Reading a minibinder interface through its substitutions

The target is the type 1 pili tip component from Pseudomonadota.

Target sequence: MKVSDLIPNWEKTSGHQSLTSQFTVDLPPYEAARIHALAQMYSDKSPENIIHDLIIAALNELETTMPYVPGYNVISKDETGEPIYDDIGPSPLYRALTKKLLSTASA

Starting binder: MSEEERKEYFKEIKNSFANLVIRNGDDADDLIEIIAHIYREADRYKFSKEEYQELYQFLKKYAEQYKDKKLLEFLEELYRKRQ

The predicted pose of the binder on its target:
Amino acid sequence: MKVSDLIPNWEKTSGHQSLTSQFTVDLPPYEAARIHALAQMYSDKSPENIIHDLIIAALNELETTMPYVPGYNVISKDETGEPIYDDIGPSPLYRALTKKLLSTASA
Amino acid sequence: MSEEERKEYFKEIKNSFANLVIRNGDDADDLIEIIAHIYREADRYKFSKEEYQELYQFLKKYAEQYKDKKLLEFLEELYRKRQ
């Protein structure tokens, strides 16, 4: 989401209103200290803001580590005519589940 | 990193995108998220400006088929930030 502008974001609230979810987690002392240190270094950031940003970044990075795993079925061809095989790895399932859960949560 | 490794990564990104679009790209909002993911992969591989231009042309062909102004503006913004 982003990204582009404030006013379109307000205009879209009638459709897909996101709700924040809360989780309670116990962090090991070292990780808690790292978060508090960052909050002291960047005074405009609360520990909660830092955790929020870090989780989004970590999930984005995790997604990029999900391998494309070519299966045996050709689903398309690229611009040079090379076959594109079905992805039997985790990315398509992860995206489908994420979309389903997001839709269920906003209901 | 060798030239051959970079070409392989570019091919993998294109294959991943095509799969996600075909299987998970029901509307323009889906494509916005898929494109965001693809740019994060390209950033991880440290694409050059020339590689980002090639990626942009590839993604634009798919994005135009959705005929959605917000999607095209999003794609343009991602490309511009990497030039």
């Amino acid at each position: 989401m982003k990204v582009s502008d404030l006013i379109p974001n307000w205009e879209k609230t009638s459709g897909h209103q996101s709700l924040t979810s809360q989780f309670t987690v116990d962090l090991p002392p070292y990780e808690a200290a790292r978060i508090h240190a960052l909050a002291q270094m960047y005074s405009d950031k609360s520990p909660e803001n830092i955790i929020h940003d870090l989780i989004i970044a970590a999930l984005n990075e995790l997604e990029t580590t999900m391998p494309y795993v070519p299966g045996y079925n050709v689903i398309s061809k690229d611009e040079t005519g090379e076959p594109i095989y079905d992805d039997i790895g985790p990315s398509p399932l992860y995206r489908a589940l994420t979309k389903k859960l997001l839709s269920t949560a906003s209901a | 990193m060798s030239e051959e490794e970079r070409k392989e990564y570019f091919k993998e990104i294109k294959n991943s995108f095509a799969n996600l679009v075909i299987r998970n790209g029901d509307d323009a909002d889906d494509l916005i998220e898929i494109i965001a993911h693809i740019y994060r992969e390209a950033d991880r591989y440290k694409f050059s400006k020339e590689e980002y231009q090639e990626l942009y042309q590839f993604l634009k062909k798919y994005a135009e088929q959705y005929k959605d102004k917000k999607l095209l503006e999003f794609l343009e913004e991602l490309y511009r930030k990497r030039q």

All structures and outcomes here are computed, so every statement about binding is a prediction.

How is predicted binding affected by changing the binder's R to I at position 23 and E to D at position 41? It drops steeply. R23, in helix 1, forms a salt bridge with target D86, hydrogen-bonds to the backbone of target D87 and lies against target P92. E41, in helix 2, rests on target T64. The variant cannot be placed reliably, but isoleucine can make neither of arginine's polar bonds, which may contribute.

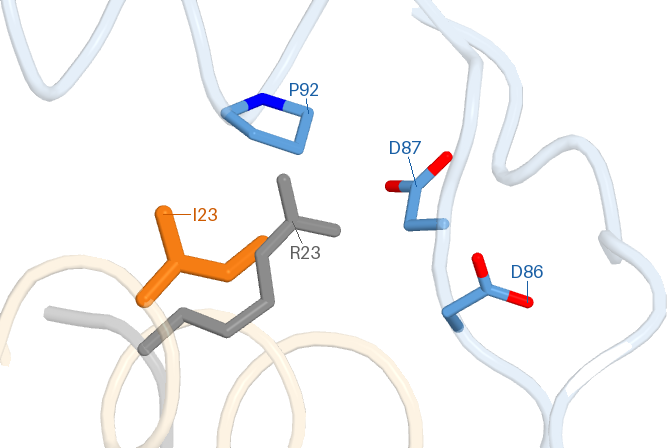
R to I at position 23 near target D86, D87 and P92, with the old side chain gray, the new one orange and the target blue. In every panel, a dashed line is a polar contact in that particular model; the description keeps to bonds found in a majority of the models.

Would R to K at position 23, N to F at 24 and E to K at 41 be expected to raise or lower binding? Raise it, most likely. K23 keeps the positive charge and both polar bonds. Where N24 touched only target R95, the phenylalanine ring spreads across target P92, R95 and A96. K41 stays on target T64 and adds a hydrogen bond to the backbone of target M66. Either gain could matter, and all three substitutions enter the parent sequence, the best design so far.

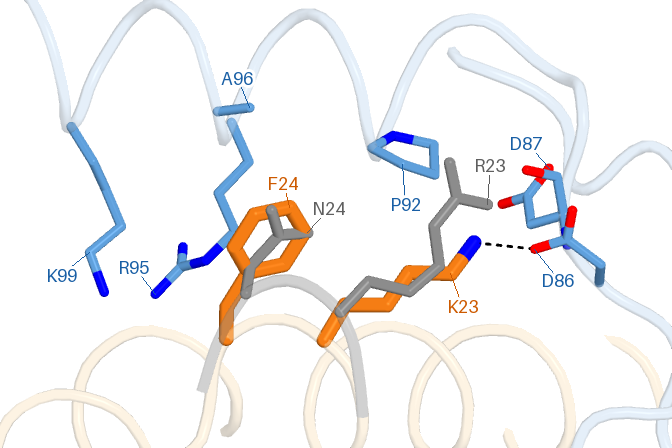
R to K at 23 and N to F at 24, with target D86, D87, P92, R95 and A96.

Do R to K at position 40 and R to Q at 44 help or harm predicted binding? They harm it greatly. These helix 2 arginines face an acidic stretch: R40 pairs with target E63 and touches N60, while R44 pairs with target E61 and touches T64. No dependable complex emerges. Lysine is shorter and glutamine uncharged, so both salt bridges may suffer.

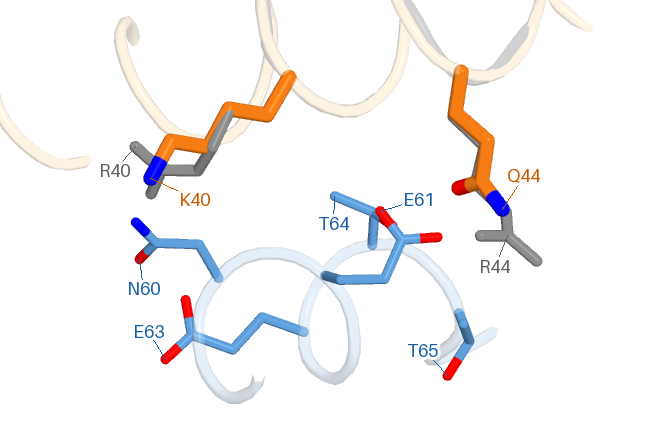
R to K at 40 and R to Q at 44, with target N60, E61, E63 and T64.

What happens to modelled binding with I to Y at position 34 and R to Y at 40? It falls sharply, leaving the binder's placement uncertain. I34, in helix 2, has no consistent target contact to lose. Tyrosine at 40, however, gives up the charge that complements target E63.

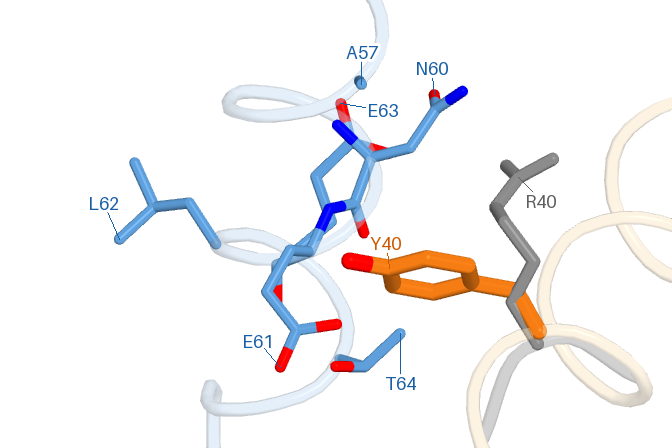
R to Y at 40, with target N60, E61, E63 and T64.

Relative to the parent sequence, should N to K at position 19, E to W at 33 and K to I at 41 raise or lower binding? Most likely lower it, by a lot. N19, in helix 1, nestles against target I75, D86 and D87 and hydrogen-bonds to the backbone of target Y85 and D87. E33, in helix 2, pairs with target R95, though it also sits near the like charge of target E63. With no reliable structure, the damage cannot be divided among these sites and K41.

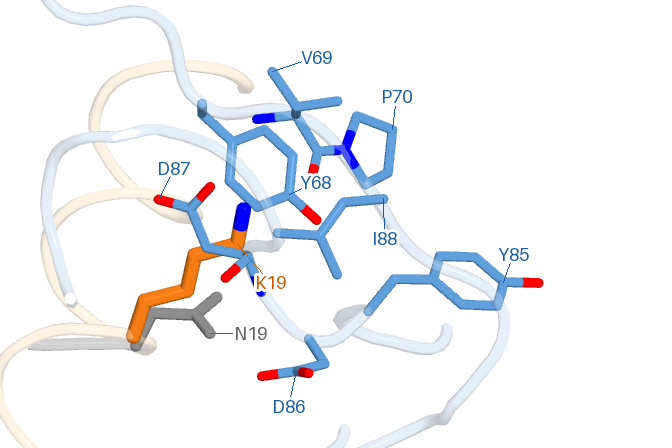
N to K at 19, with target Y85, D86 and D87.

Are K to M at position 11, N to H at 19 and I to F at 34 predicted to help or harm? They harm considerably. Methionine loses the salt bridge from K11, in helix 1, to target E82 and only grazes target D78. H19 gains a hydrogen bond to target D86 and contact with P92 but loses the bond to the Y85 backbone, and binder K23 releases the target D87 backbone. F34 reaches target R95. The new contacts apparently do not repay the lost bonds.

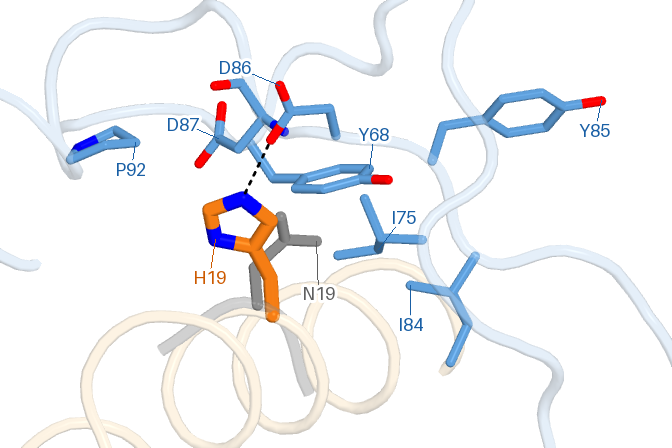
N to H at 19, with target I75, Y85, D86, D87 and P92.

How does computed binding respond to E to M at position 33, I to L at 34 and K to I at 41? It goes far down, with no trustworthy arrangement. Leucine is a conservative replacement, but the other two exchange charged groups for hydrocarbon-rich ones, plausibly forfeiting the bonds to target R95 and M66.

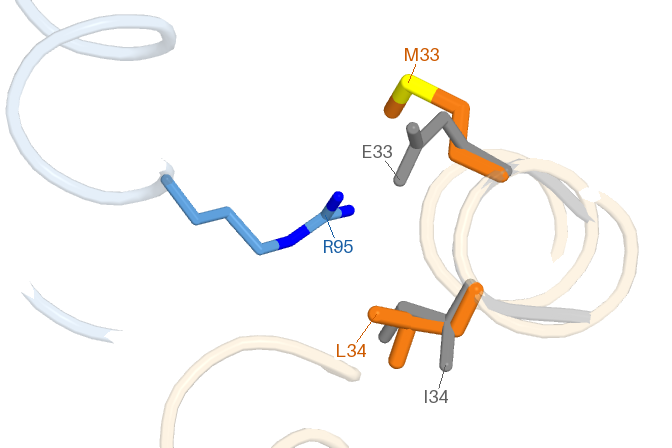
E to M at 33 and I to L at 34, with target R95.

Would you expect A to V at position 18, L to V at 20 and R to I at 40 to raise or lower binding? Lower it substantially, in all likelihood. In helix 1, the valines keep their predecessors' contacts, 18 with target I84 and 20 with target R95. I40 touches target N60 and T64 but cannot pair with E63. The binder shifts, its H37 gaining a hydrogen bond to target E63 and its K41 losing the one to target M66. The missing salt bridge is a reasonable suspect.

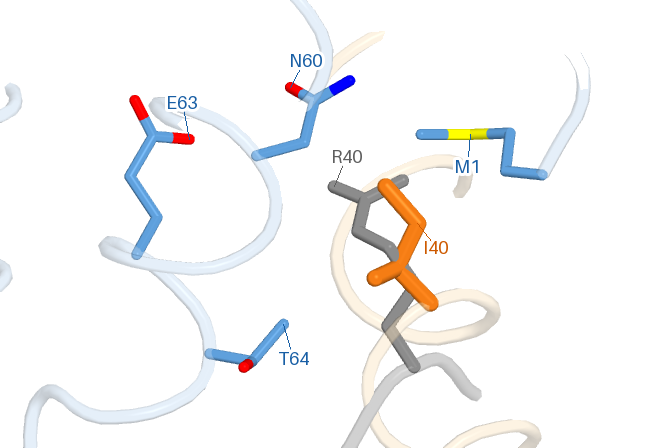
R to I at 40, with target N60, E63 and T64.

Do I to V at position 22, R to W at 40 and K to E at 41 help or harm in the model? They harm badly, and no convincing complex forms. Valine shortens a helix 1 side chain that leans on target I75. The other substitutions remove two positive charges and add a negative one near target E61 and E63, probably a poor match.

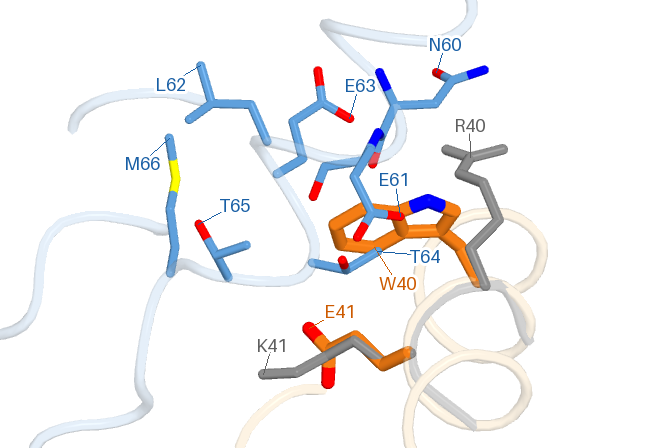
R to W at 40 and K to E at 41, with target E61, E63, T64 and M66.

How is predicted binding affected by F to L at position 24 and D to F at 30? It declines steeply. Leucine offers less flat surface to target P92, R95 and A96. D30, in helix 2, only brushes target K99, but its charge suits that basic neighborhood. The variant's position is too uncertain to separate these explanations.

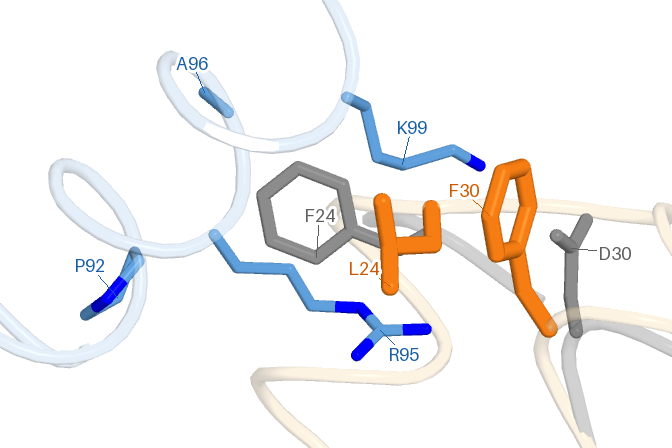
F to L at 24 and D to F at 30, with target P92, R95, A96 and K99.

Should N to F at position 15 and R to E at 40 raise or lower expected binding? Lower it, by a wide margin. N15, in helix 1, lies against target Y68, where a ring may not fit. Glutamate at 40 would turn attraction to target E63 into repulsion. Both are inferences, as the complex is unresolved.

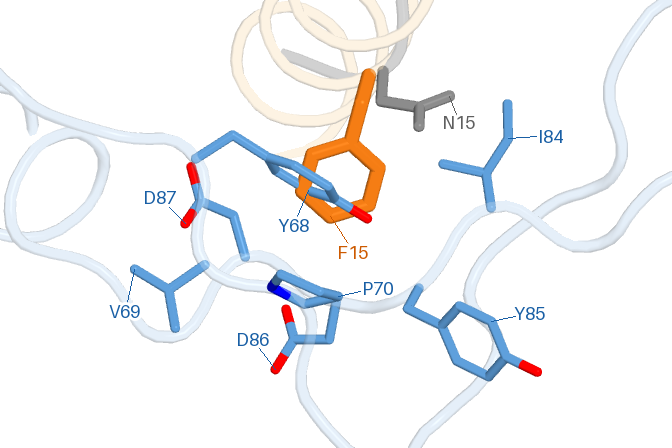
N to F at 15, with target Y68 and I84.

Do E to Q at position 12, F to W at 24 and K to I at 41 help or harm modelled binding? They harm it severely, with no secure placement. E12, in helix 1, scarcely meets target P67 and Y68. Tryptophan may be too large for the patch at target P92, and isoleucine again removes lysine's hydrogen-bonding tip.

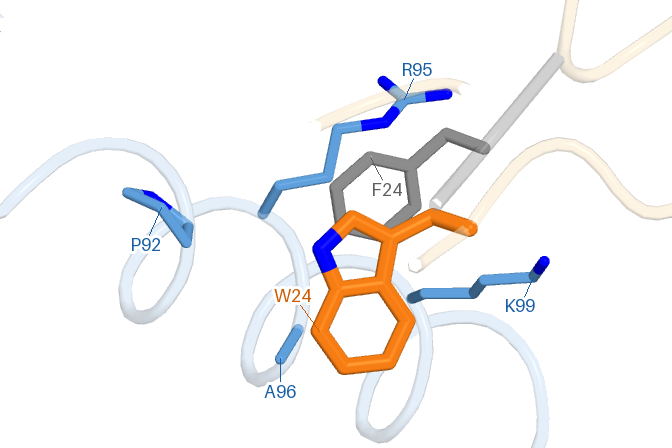
F to W at 24, with target P92, R95 and A96.

What do E to D at position 12 and H to L at 37 do to computed binding? It goes up. The shorter D12 settles against target Y68. L37, in helix 2, rests on target E63 as histidine did, perhaps suiting its carbon stem. Binder K41 adds a hydrogen bond to the backbone of target T64, while binder R44 loses contact with that residue. Neither substitution is tested alone, and both join the parent sequence.

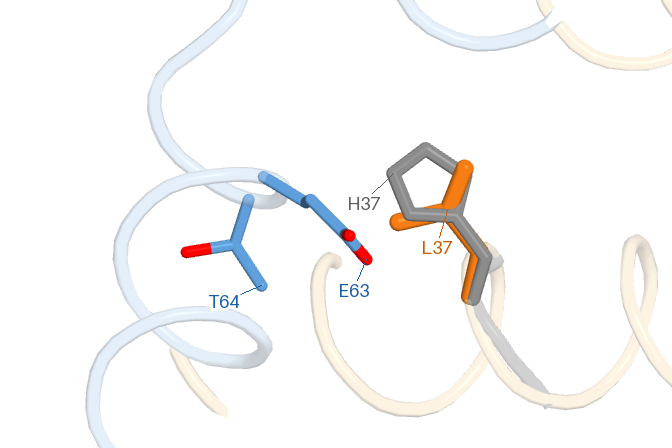
H to L at 37, with target E63 and T64.

Would N to I at position 15 and N to Y at 19 be expected to raise or lower binding? Most likely lower it a great deal. N15 now touches target Y68 and I84, and N19 bonds to the target backbone. No credible complex results, perhaps because neither replacement can imitate a compact amide.

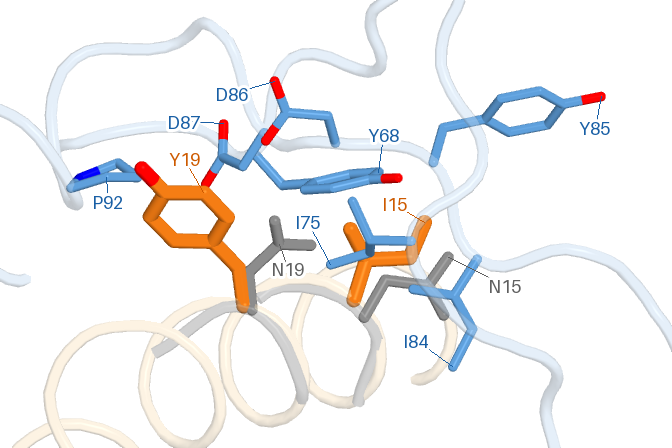
N to I at 15 and N to Y at 19, with target Y68, I84, Y85 and D87.

Are K to E at position 14 and D to Y at 29 predicted to help or harm? They harm greatly, leaving the docking uncertain. K14, in helix 1, forms a salt bridge with target E79, which glutamate would probably repel. D29, in helix 2, has no regular partner, so contacts cannot explain its share.

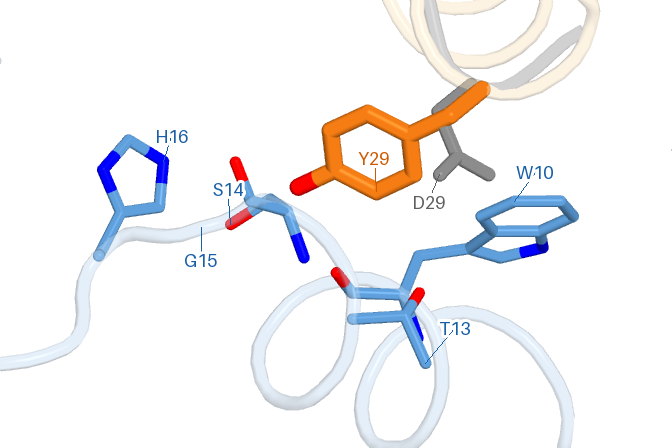
D to Y at 29, with target W10, T13, S14 and H16.

How does predicted binding change with N to D at position 15 and E to I at 33? It drops sharply, without a reliable structure. Aspartate keeps asparagine's shape but brings a charge beside target Y68 and I84, which may be costly. Isoleucine cannot keep the salt bridge to target R95.

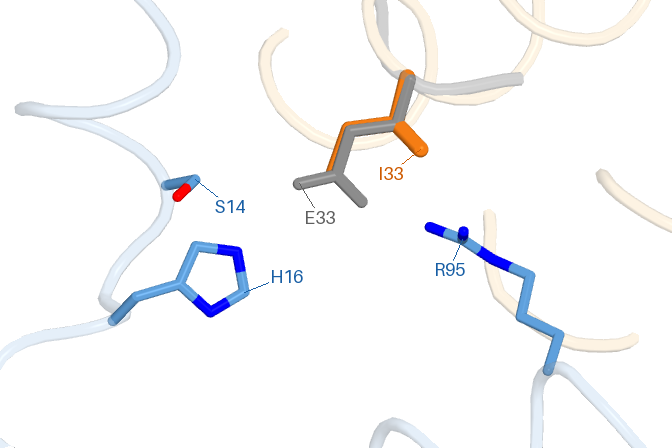
E to I at 33, with target S14, H16 and R95.

Relative to the parent sequence, should A to V at position 18 and Y to H at 45 raise or lower binding? Raise it, most likely, and both are kept. Valine offers more nonpolar surface than alanine to target I84. Position 45, in helix 2, makes no lasting target contact either way, so the contacts do not settle the cause. Valine's success here suggests that its companions were the problem when it appeared earlier.

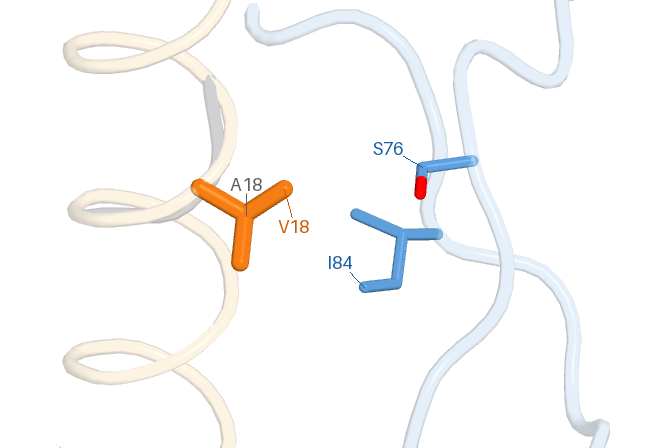
A to V at 18, with target S76 and I84.

That design is the best overall, with a confidently modelled interface and far better predicted binding than the start.

Final binder: MSEEERKEYFKDIKNSFVNLVIKFGDDADDLIEIIALIYRKADRHKFSKEEYQELYQFLKKYAEQYKDKKLLEFLEELYRKRQ

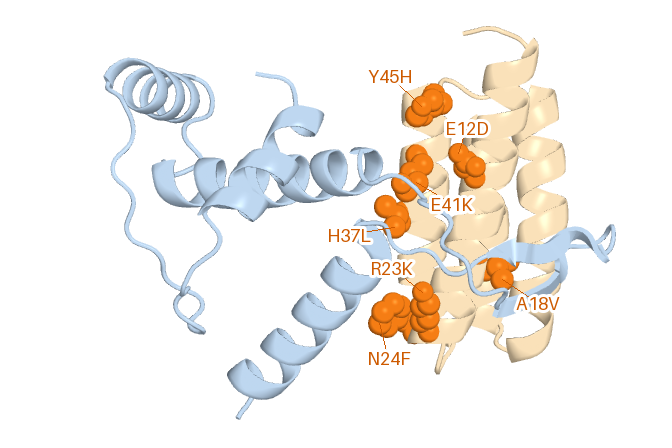
The final complex, with the target pale blue, the binder pale orange and side chains that differ from the start as orange spheres.

In helix 1, the predictions favor lysines at 11, 14 and 23, facing target E82, E79 and D86, and asparagine at 19 for its backbone hydrogen bonds. Compact D12 and N15 suit target Y68. Nonpolar V18 and I22 meet target I84 and I75, and F24 covers target P92, R95 and A96.

In helix 2, they favor acidic D30 and E33 near target R95, with D30 also reaching K99, and leucine at 37. R40 and R44 pair with target E63 and E61, while K41 bonds to the backbone of target T64 and M66.

They argue against removing or reversing these charges, replacing the asparagines at 15 and 19, or resizing F24. Every variant lacking R40 fares much worse, though each carries other substitutions, so these preferences remain inferences from combinations.